Mutating a minibinder against a bacterial flagellar protein

The target is a bacterial flagellar protein: MSDSVNVRNCRKCGRIFNYVVGPILCPRCVEEQEKVFQVVKEYVIEHHGADIAEVSRECNVEPSQIQQWIREERLQFADDSPIRIPCEGCGAMIRSGRYCDKCKAAMTNGFREAMGVNKQPAAPTRQPSRNISERDRMRYL

The starting binder is: SEEELEEQLEKNIMDPVTIFYLVIKLGGDKKRVRKVYRVFRKFIKDPDYIYDLDYLYREFKNQ

A model of the two together, with the target as the first chain:
Amino acid sequence: MSDSVNVRNCRKCGRIFNYVVGPILCPRCVEEQEKVFQVVKEYVIEHHGADIAEVSRECNVEPSQIQQWIREERLQFADDSPIRIPCEGCGAMIRSGRYCDKCKAAMTNGFREAMGVNKQPAAPTRQPSRNISERDRMRYL
Amino acid sequence: SEEELEEQLEKNIMDPVTIFYLVIKLGGDKKRVRKVYRVFRKFIKDPDYIYDLDYLYREFKNQ
């Protein structure tokens, strides 16, 4: 058995691989997806009025994959493009990204609270010996 | 850095699963990682991201 720290099964092909960061896809599946992405990107650049259905049909790519690239902001459409995708948090239609401004703010605020608030206010120190002063890190300057 | 991760999340530059992984890598305590996990589970509904997030959290708890 190989001595691997982050061994995982690829979501697409099931192959075992050494995970570092990013999607749970093996390097071969990542490379294949990147090749398809480049085809889609070129198509979108050349066809400014294309909707997701057209891109899906013409590039032989699932609509859900195209939506994912739009959520990741890897695909960019002209400002007058009719393409909208639903916010993952609430379903509101947005032009790109994963979350509408409202959900993004709520998620970011929750993240800030989780990361920066451990409840014990203390004198600001850059290296707390305990977790006592962690909550003031974001507010001092 | 924590500030960089917050900025990346706010600007939607990194997906939340990648941000969660990096929170774990920062060496945050178990309470902080659990709080971040709970926040992200409220907003992540993509089945693949849910799988990835839950996997990362389970691995973190087992180390």

All structures and binding outcomes here are computed, not measured.

Round 1 makes L9E in the binder's first helix, where Leu9 packs against the target's Met107 and Phe111. In silico, affinity falls far below that of the starting design, which remains the template for further mutations. No reliable pose emerges. A charged carboxylate is probably too costly to bury against two greasy side chains.

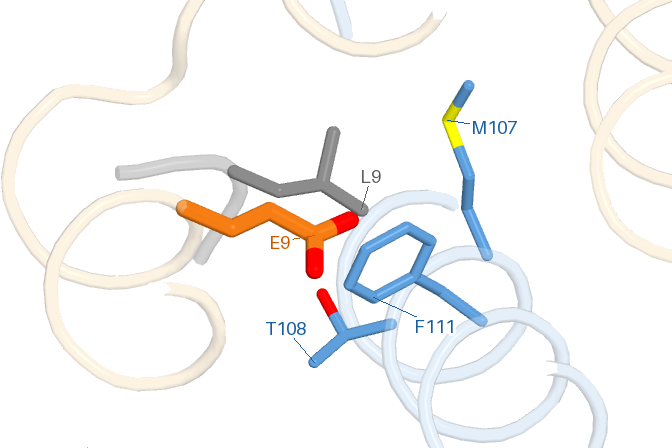
L9E laid onto the earlier pose near target Met107, Thr108 and Phe111, with the old side chain gray, the new one orange and the target blue. In every panel, a dashed line is a polar contact in that particular model; the text counts only contacts that most of the models share.

Round 2 tries K11R/N12G. The binder's Lys11 has no consistent contact, while its loop residue Asn12 grazes several target residues, including Glu73, Arg98 and Lys104. This binder should bind more avidly, and it becomes the template. Both new residues only brush target Lys104, but binder Pro16 now packs on target Tyr99. Glycine may let the loop settle differently, though the two mutations can't be separated.

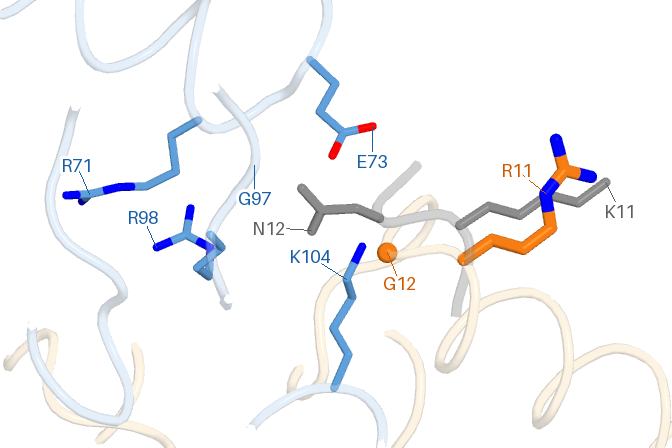
K11R/N12G with target Arg71, Glu73, Arg98 and Lys104.

Round 3 is E10R/V36Y/Y49E/D52S. The binder's Glu10 rests on target Thr108, and its Val36 on Phe111 and Met115. Its Tyr49 hydrogen-bonds to target Arg98, and its Asp52 pairs with Arg8 and hydrogen-bonds to Tyr19. With these mutations, the predicted hold loosens, so the template stays. Binder Arg10 and Tyr36 keep the old contacts, but Glu49 forms a salt bridge with target Arg98 while sitting near the like-charged Glu88, and Ser52 loses its predecessor's polar bonds. The pose shifts, and binder Leu5 leaves target Phe111. Any of these could contribute.

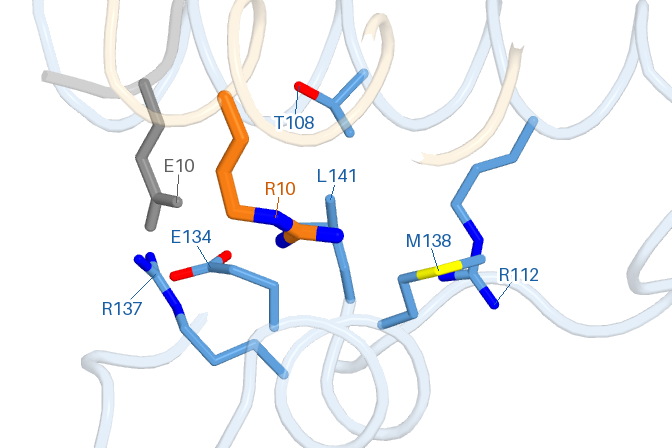
E10R with target residues including Thr108, Arg112 and Glu134.

Round 4 tests E2A/V36I/F40L/D52N. Binder Glu2 touches target Met115, Val36 touches Phe111 and Met115, Phe40 touches Met107 and Phe111, and Asp52 engages Arg8 and Tyr19. The mutations leave predicted affinity about the same, and the template is unchanged. In a shifted pose, binder Ala2 and Leu40 make little contact, while Ile36 stays on target Phe111. Binder Asn52 hydrogen-bonds to target Asn6, Arg8 and Tyr19, and binder Glu10 gains a salt bridge to target Arg112. The polar gains may offset the lost packing.

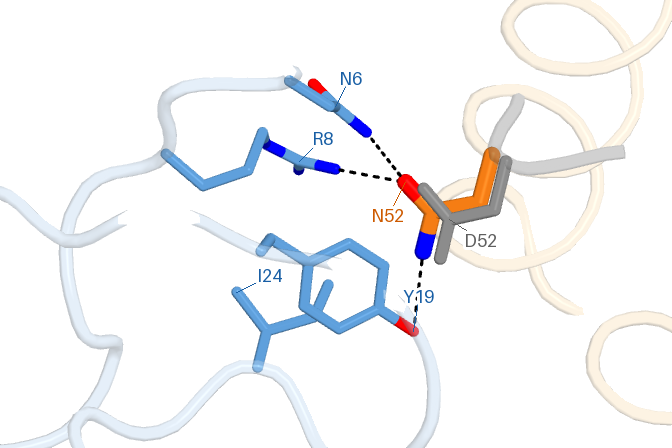
D52N with target Asn6, Arg8, Tyr19 and Ile24.

Round 5 brings E6K/E10M/P16V/V39A. Binder Glu6 packs on target Phe111 and pairs with Arg112, Glu10 meets Thr108, Pro16 meets Tyr99 and Met107, and Val39 covers Gly110. Here's what the set does in the model: it lowers affinity sharply and is dropped. There is no dependable pose to inspect. Placing lysine beside the target's Arg112 is one suspect, and shrinking the cover over Gly110 is another.

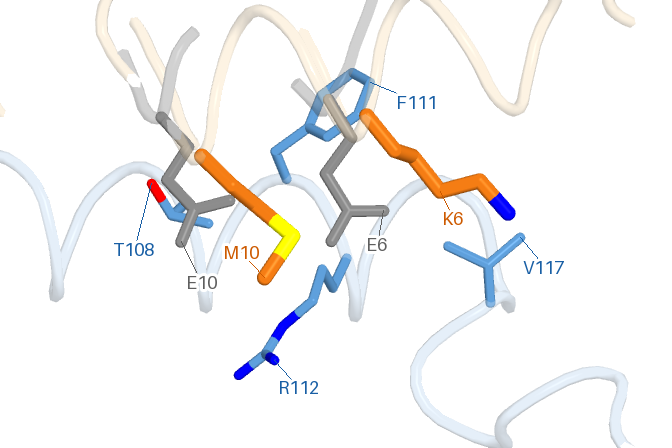
E6K/E10M with target Thr108, Phe111, Arg112 and Val117.

Round 6 makes T18E in the binder's second helix, where Thr18 only grazes target Val21. In silico, affinity improves, and this variant becomes the template. The pose shifts, but binder Glu18 finds no consistent partner, so the contacts don't explain the gain.

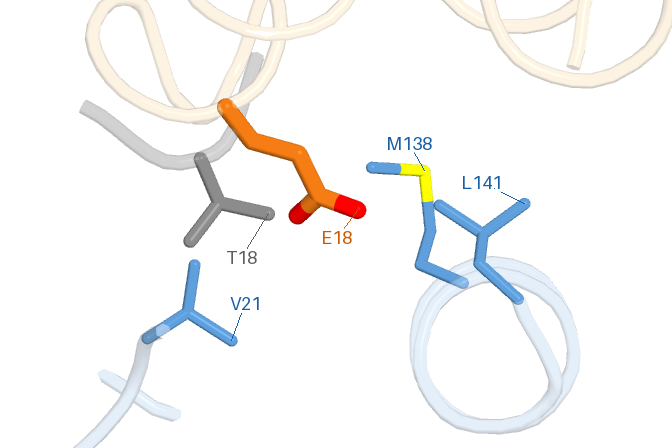
T18E with target Val21, Met138 and Leu141.

Round 7 tries I13T/K61L. The binder's loop residue Ile13 lies against target Met107, Thr108 and Phe111, while its Lys61 has no regular contact. This binder should bind about as avidly as the template, which stays. Neither new residue holds a contact, though binder Glu10 gains a backbone hydrogen bond with target Thr108. The packing at position 13 seems dispensable here.

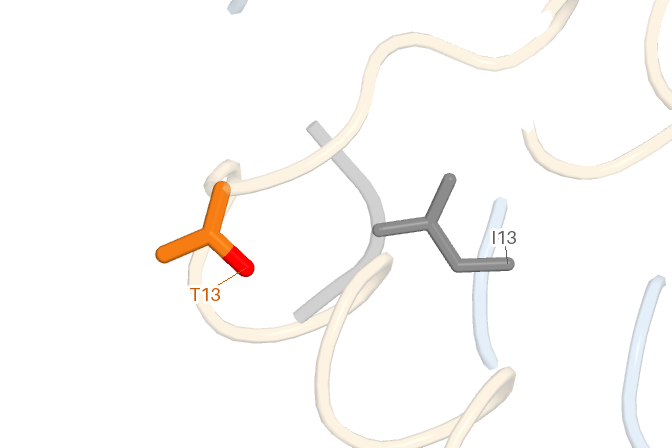
I13T, with the old binder laid onto the new pose and no target residue near enough to draw.

Round 8 is L9F. In the current template, binder Leu9 packs on target Phe111 and makes a backbone hydrogen bond with Arg112. With phenylalanine there, the hold is expected to loosen, so leucine stays. The ring reaches target Met107, Thr108 and Phe111, but the pose moves, pulling binder Pro16 off target Tyr99 and binder Val36 off Met115. The larger side chain may gain local contact at the expense of the fit elsewhere.

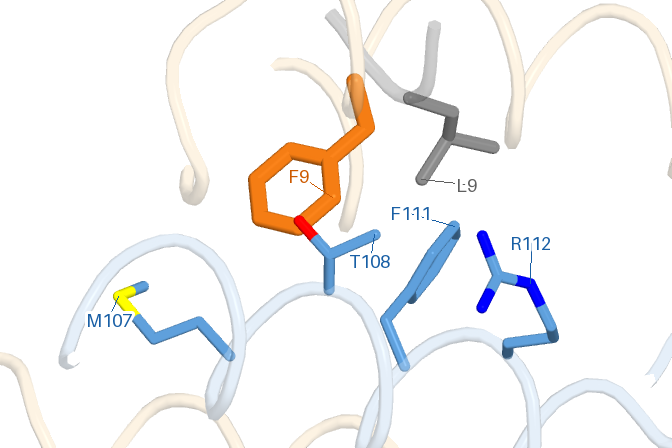
L9F with target Met107, Thr108, Phe111 and Arg112.

Round 9 tests L9M, replacing the same leucine beside target Phe111 and Arg112. The mutation compromises predicted affinity and is set aside. Binder Met9 also reaches target Met107, Thr108 and Phe111, and again the pose shifts and binder Pro16 loses target Tyr99. Being hydrophobic is apparently not enough here, and leucine's branched shape probably matters too.

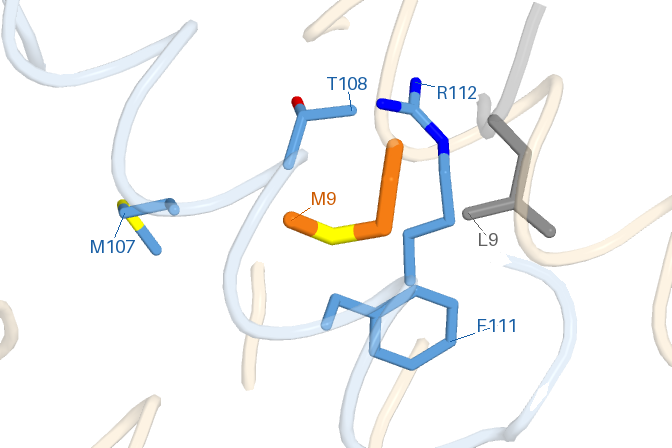
L9M with target Met107, Thr108, Phe111 and Arg112.

Round 10 brings E3H/D15L. Binder Glu3 has no lasting contact, and the loop residue Asp15 forms a salt bridge with Arg135 in the target's C-terminal tail. The computed effect is higher affinity, making this the new template. Binder His3 skims target Val117 and Asn118. In the shifted pose, binder Leu15 packs on target Glu134, and binder Tyr49 hydrogen-bonds to that same glutamate. Removing an acid from this neighborhood may help, although neither mutation is tested alone.

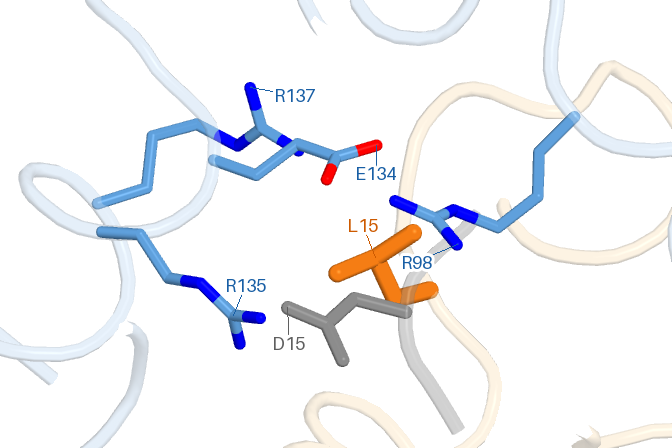
D15L with target Arg98, Glu134, Arg135 and Arg137.

Round 11 tries L5E/V39A, changing binder residues that pack on target Phe111 and Gly110, respectively. In silico, affinity drops steeply, and the template stands. The model cannot place this binder with confidence. Glutamate would put a charge against the aromatic ring, and alanine could leave a gap over a glycine that has no side chain to fill it. Either might be responsible.

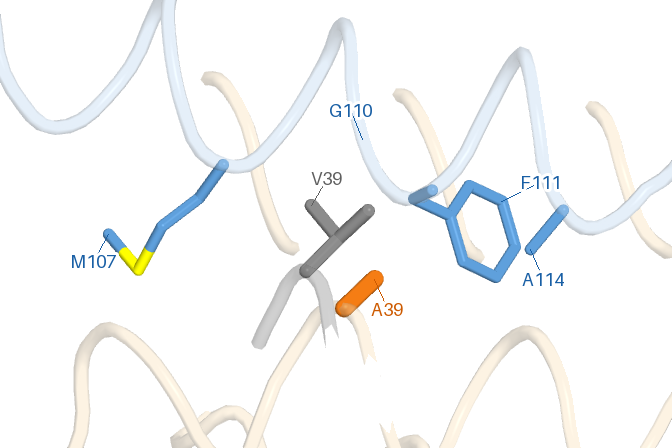
V39A with target Met107, Gly110, Phe111 and Ala114.

Round 12 is R11K/L15K/V39I/Y51H. Binder Arg11 brushes target Lys104 and the tail, Leu15 sits on Glu134, Val39 covers Gly110, and Tyr51 has no stable partner. This binder should bind less avidly and is not kept. Its Lys11 and His51 make only glancing contacts, and its Ile39 still covers target Gly110. Binder Lys15, however, lands against target Arg98, and binder Asp46 loses its salt bridge to that arginine as the pose moves. Charge repulsion is a plausible cause.

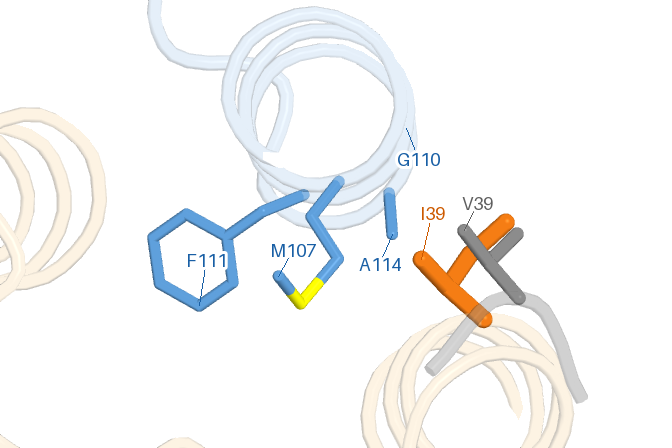
V39I with target Met107, Gly110, Phe111 and Ala114.

Round 13 tests L9A/L15Y/K45E/D46L. Binder Leu9 packs on target Met107 and Phe111, and Leu15 on Glu134. The binder's Lys45 and Asp46 both make backbone hydrogen bonds with target Glu88, and Asp46 also pairs with Arg98. With these mutations, the modelled hold loosens drastically, so none carries forward. No trustworthy pose results. Trimming Leu9 fits that position's earlier sensitivity, but adding an acid beside target Glu88 or removing the salt bridge could also hurt.

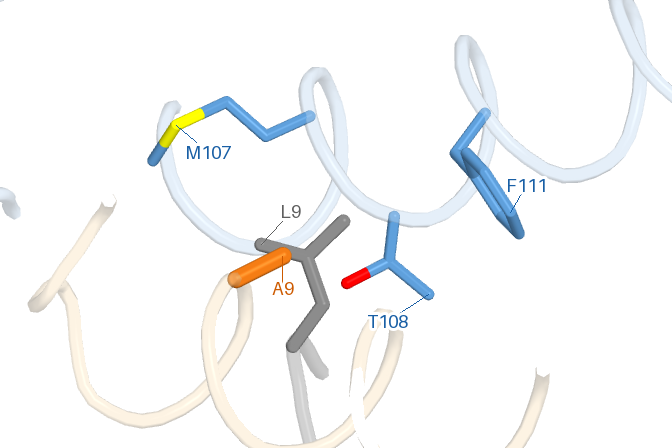
L9A with target Met107, Thr108 and Phe111.

Round 14 makes I13T/P16L. Binder Ile13 now touches Pro128 and Arg130 in the target's tail, while Pro16 packs on Tyr99 and Met107. The pair severely compromises predicted affinity and is discarded. No convincing pose is found. Since I13T was tolerated in round 7, albeit in an earlier template, P16L is the likelier cause. Proline's compact, rigid ring may both start the binder's second helix and fit this spot.

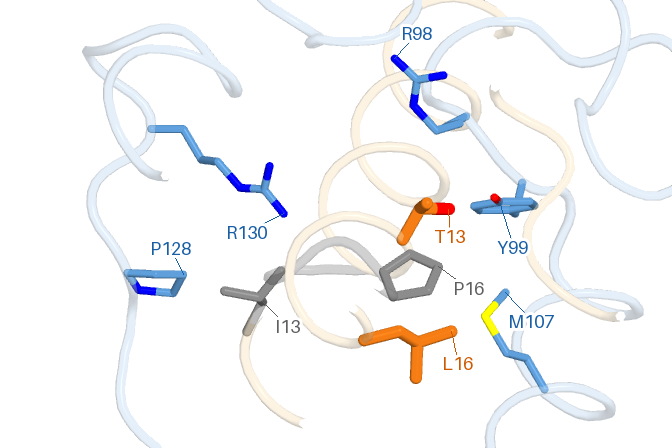
I13T/P16L laid onto the earlier pose, with target Arg98, Tyr99, Met107, Pro128 and Arg130.

Round 15 restores two starting residues with L15D/E18T. Binder Leu15 packs on target Glu134, and in this template Glu18 pairs with target Arg137 and touches Met138 and Leu141. Here's what the reversal does in the model: it lowers affinity, so the template stays. Neither restored residue keeps a contact, and the shifted pose loses the bond between binder Tyr49 and target Glu134. This agrees with rounds 6 and 10, without showing how much each position contributes.

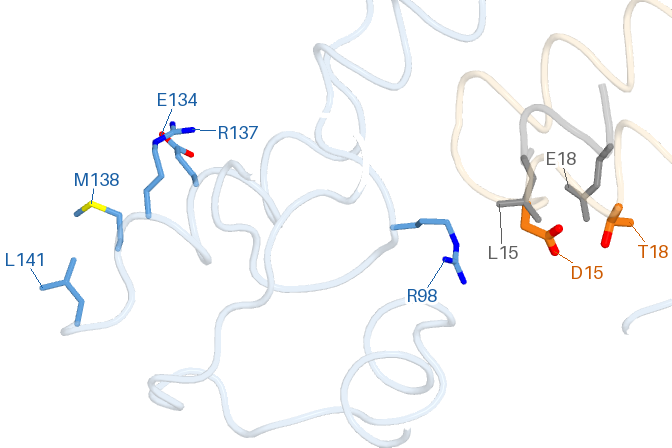
L15D/E18T with target Arg98, Glu134, Arg137, Met138 and Leu141.

Round 16 tries L5E/L9T/F43I/Y51Q. Binder Leu5 and Leu9 both meet target Phe111, with Leu9 also on Met107, while Tyr51 has no regular partner. Binder Phe43 nestles among target Tyr99, Cys103, Ala106 and Met107, with a backbone hydrogen bond to Tyr99. In silico, affinity declines dramatically, and the template is retained. No credible pose appears, probably because so much hydrophobic packing is disturbed at once.

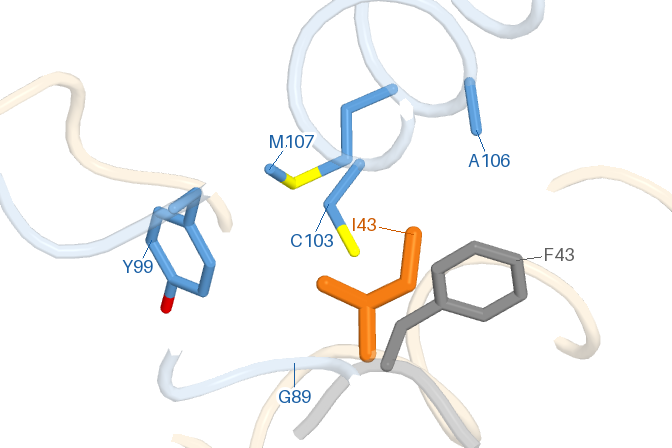
F43I with target Tyr99, Cys103, Ala106 and Met107.

Round 17 is L5I/E7R/Q8E/K42P. Binder Leu5 packs on target Phe111, Glu7 skims Thr125, and Gln8 and Lys42 make no consistent contact. This binder should bind more avidly, and it becomes the template. Its Ile5 stays on target Phe111, while the other new residues have no steady partners. The pose shifts: binder Leu9 adds target Thr108, binder Glu10 bonds with Lys104 and Arg112, and binder Leu15 leaves Glu134. The benefit may come from reseating the first helix, but no single mutation can be credited.

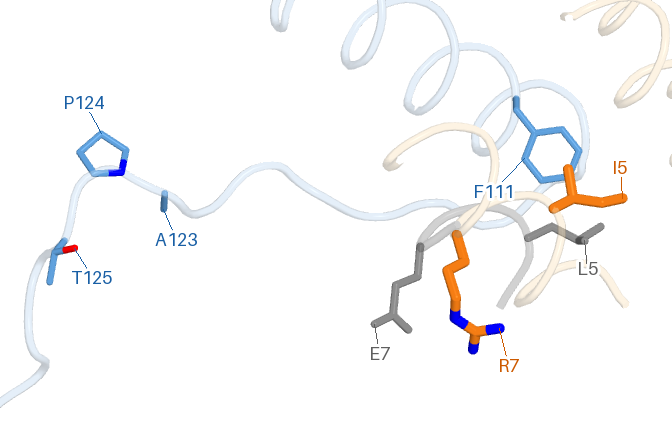
L5I/E7R with target Phe111, Ala123, Pro124 and Thr125.

That design is the best overall. It carries E3H/L5I/E7R/Q8E/K11R/N12G/D15L/T18E/K42P, has a confidently modelled interface, and is predicted to bind far better than the start.

Its sequence is: SEHEIERELERGIMLPVEIFYLVIKLGGDKKRVRKVYRVFRPFIKDPDYIYDLDYLYREFKNQ

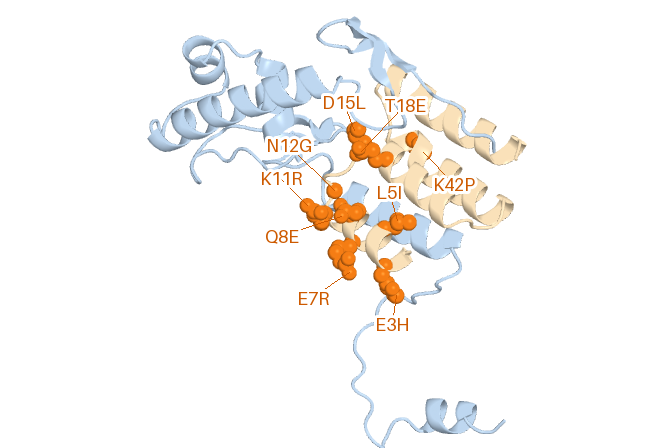
The final complex, with the target pale blue, the binder pale orange and side chains that differ from the start as orange spheres.

The predictions favor a close-fitting hydrophobic cover for the target helix bearing Met107, Gly110 and Phe111. On the binder, that means leucine at 9, leucine or isoleucine at 5, and support from Val23 and Val36. They also favor keeping binder Val39 over target Gly110, and binder Pro16 and Phe43 against target Tyr99, although these were only changed in combinations.

Around that core, the modelled interface pairs acids with the target's arginines: binder Glu6 and Glu10 with Arg112, Asp46 and Asp48 with Arg11, and Asp52 with Arg8. Asparagine appears workable at 52. Binder Leu15 and Glu18 are favored too, and end up near target Gly22, though their partners vary between models. Their contacts with the target's tail are absent from the final interface, so the tail looks like a poor anchor.

The predictions argue against charge on the target's Phe111 patch, smaller side chains at binder positions 9 and 39, and replacing Pro16. They also caution against lysine beside target Arg98 or Arg112, and against swapping binder Leu9 for another hydrophobic residue just because it touches more of the target.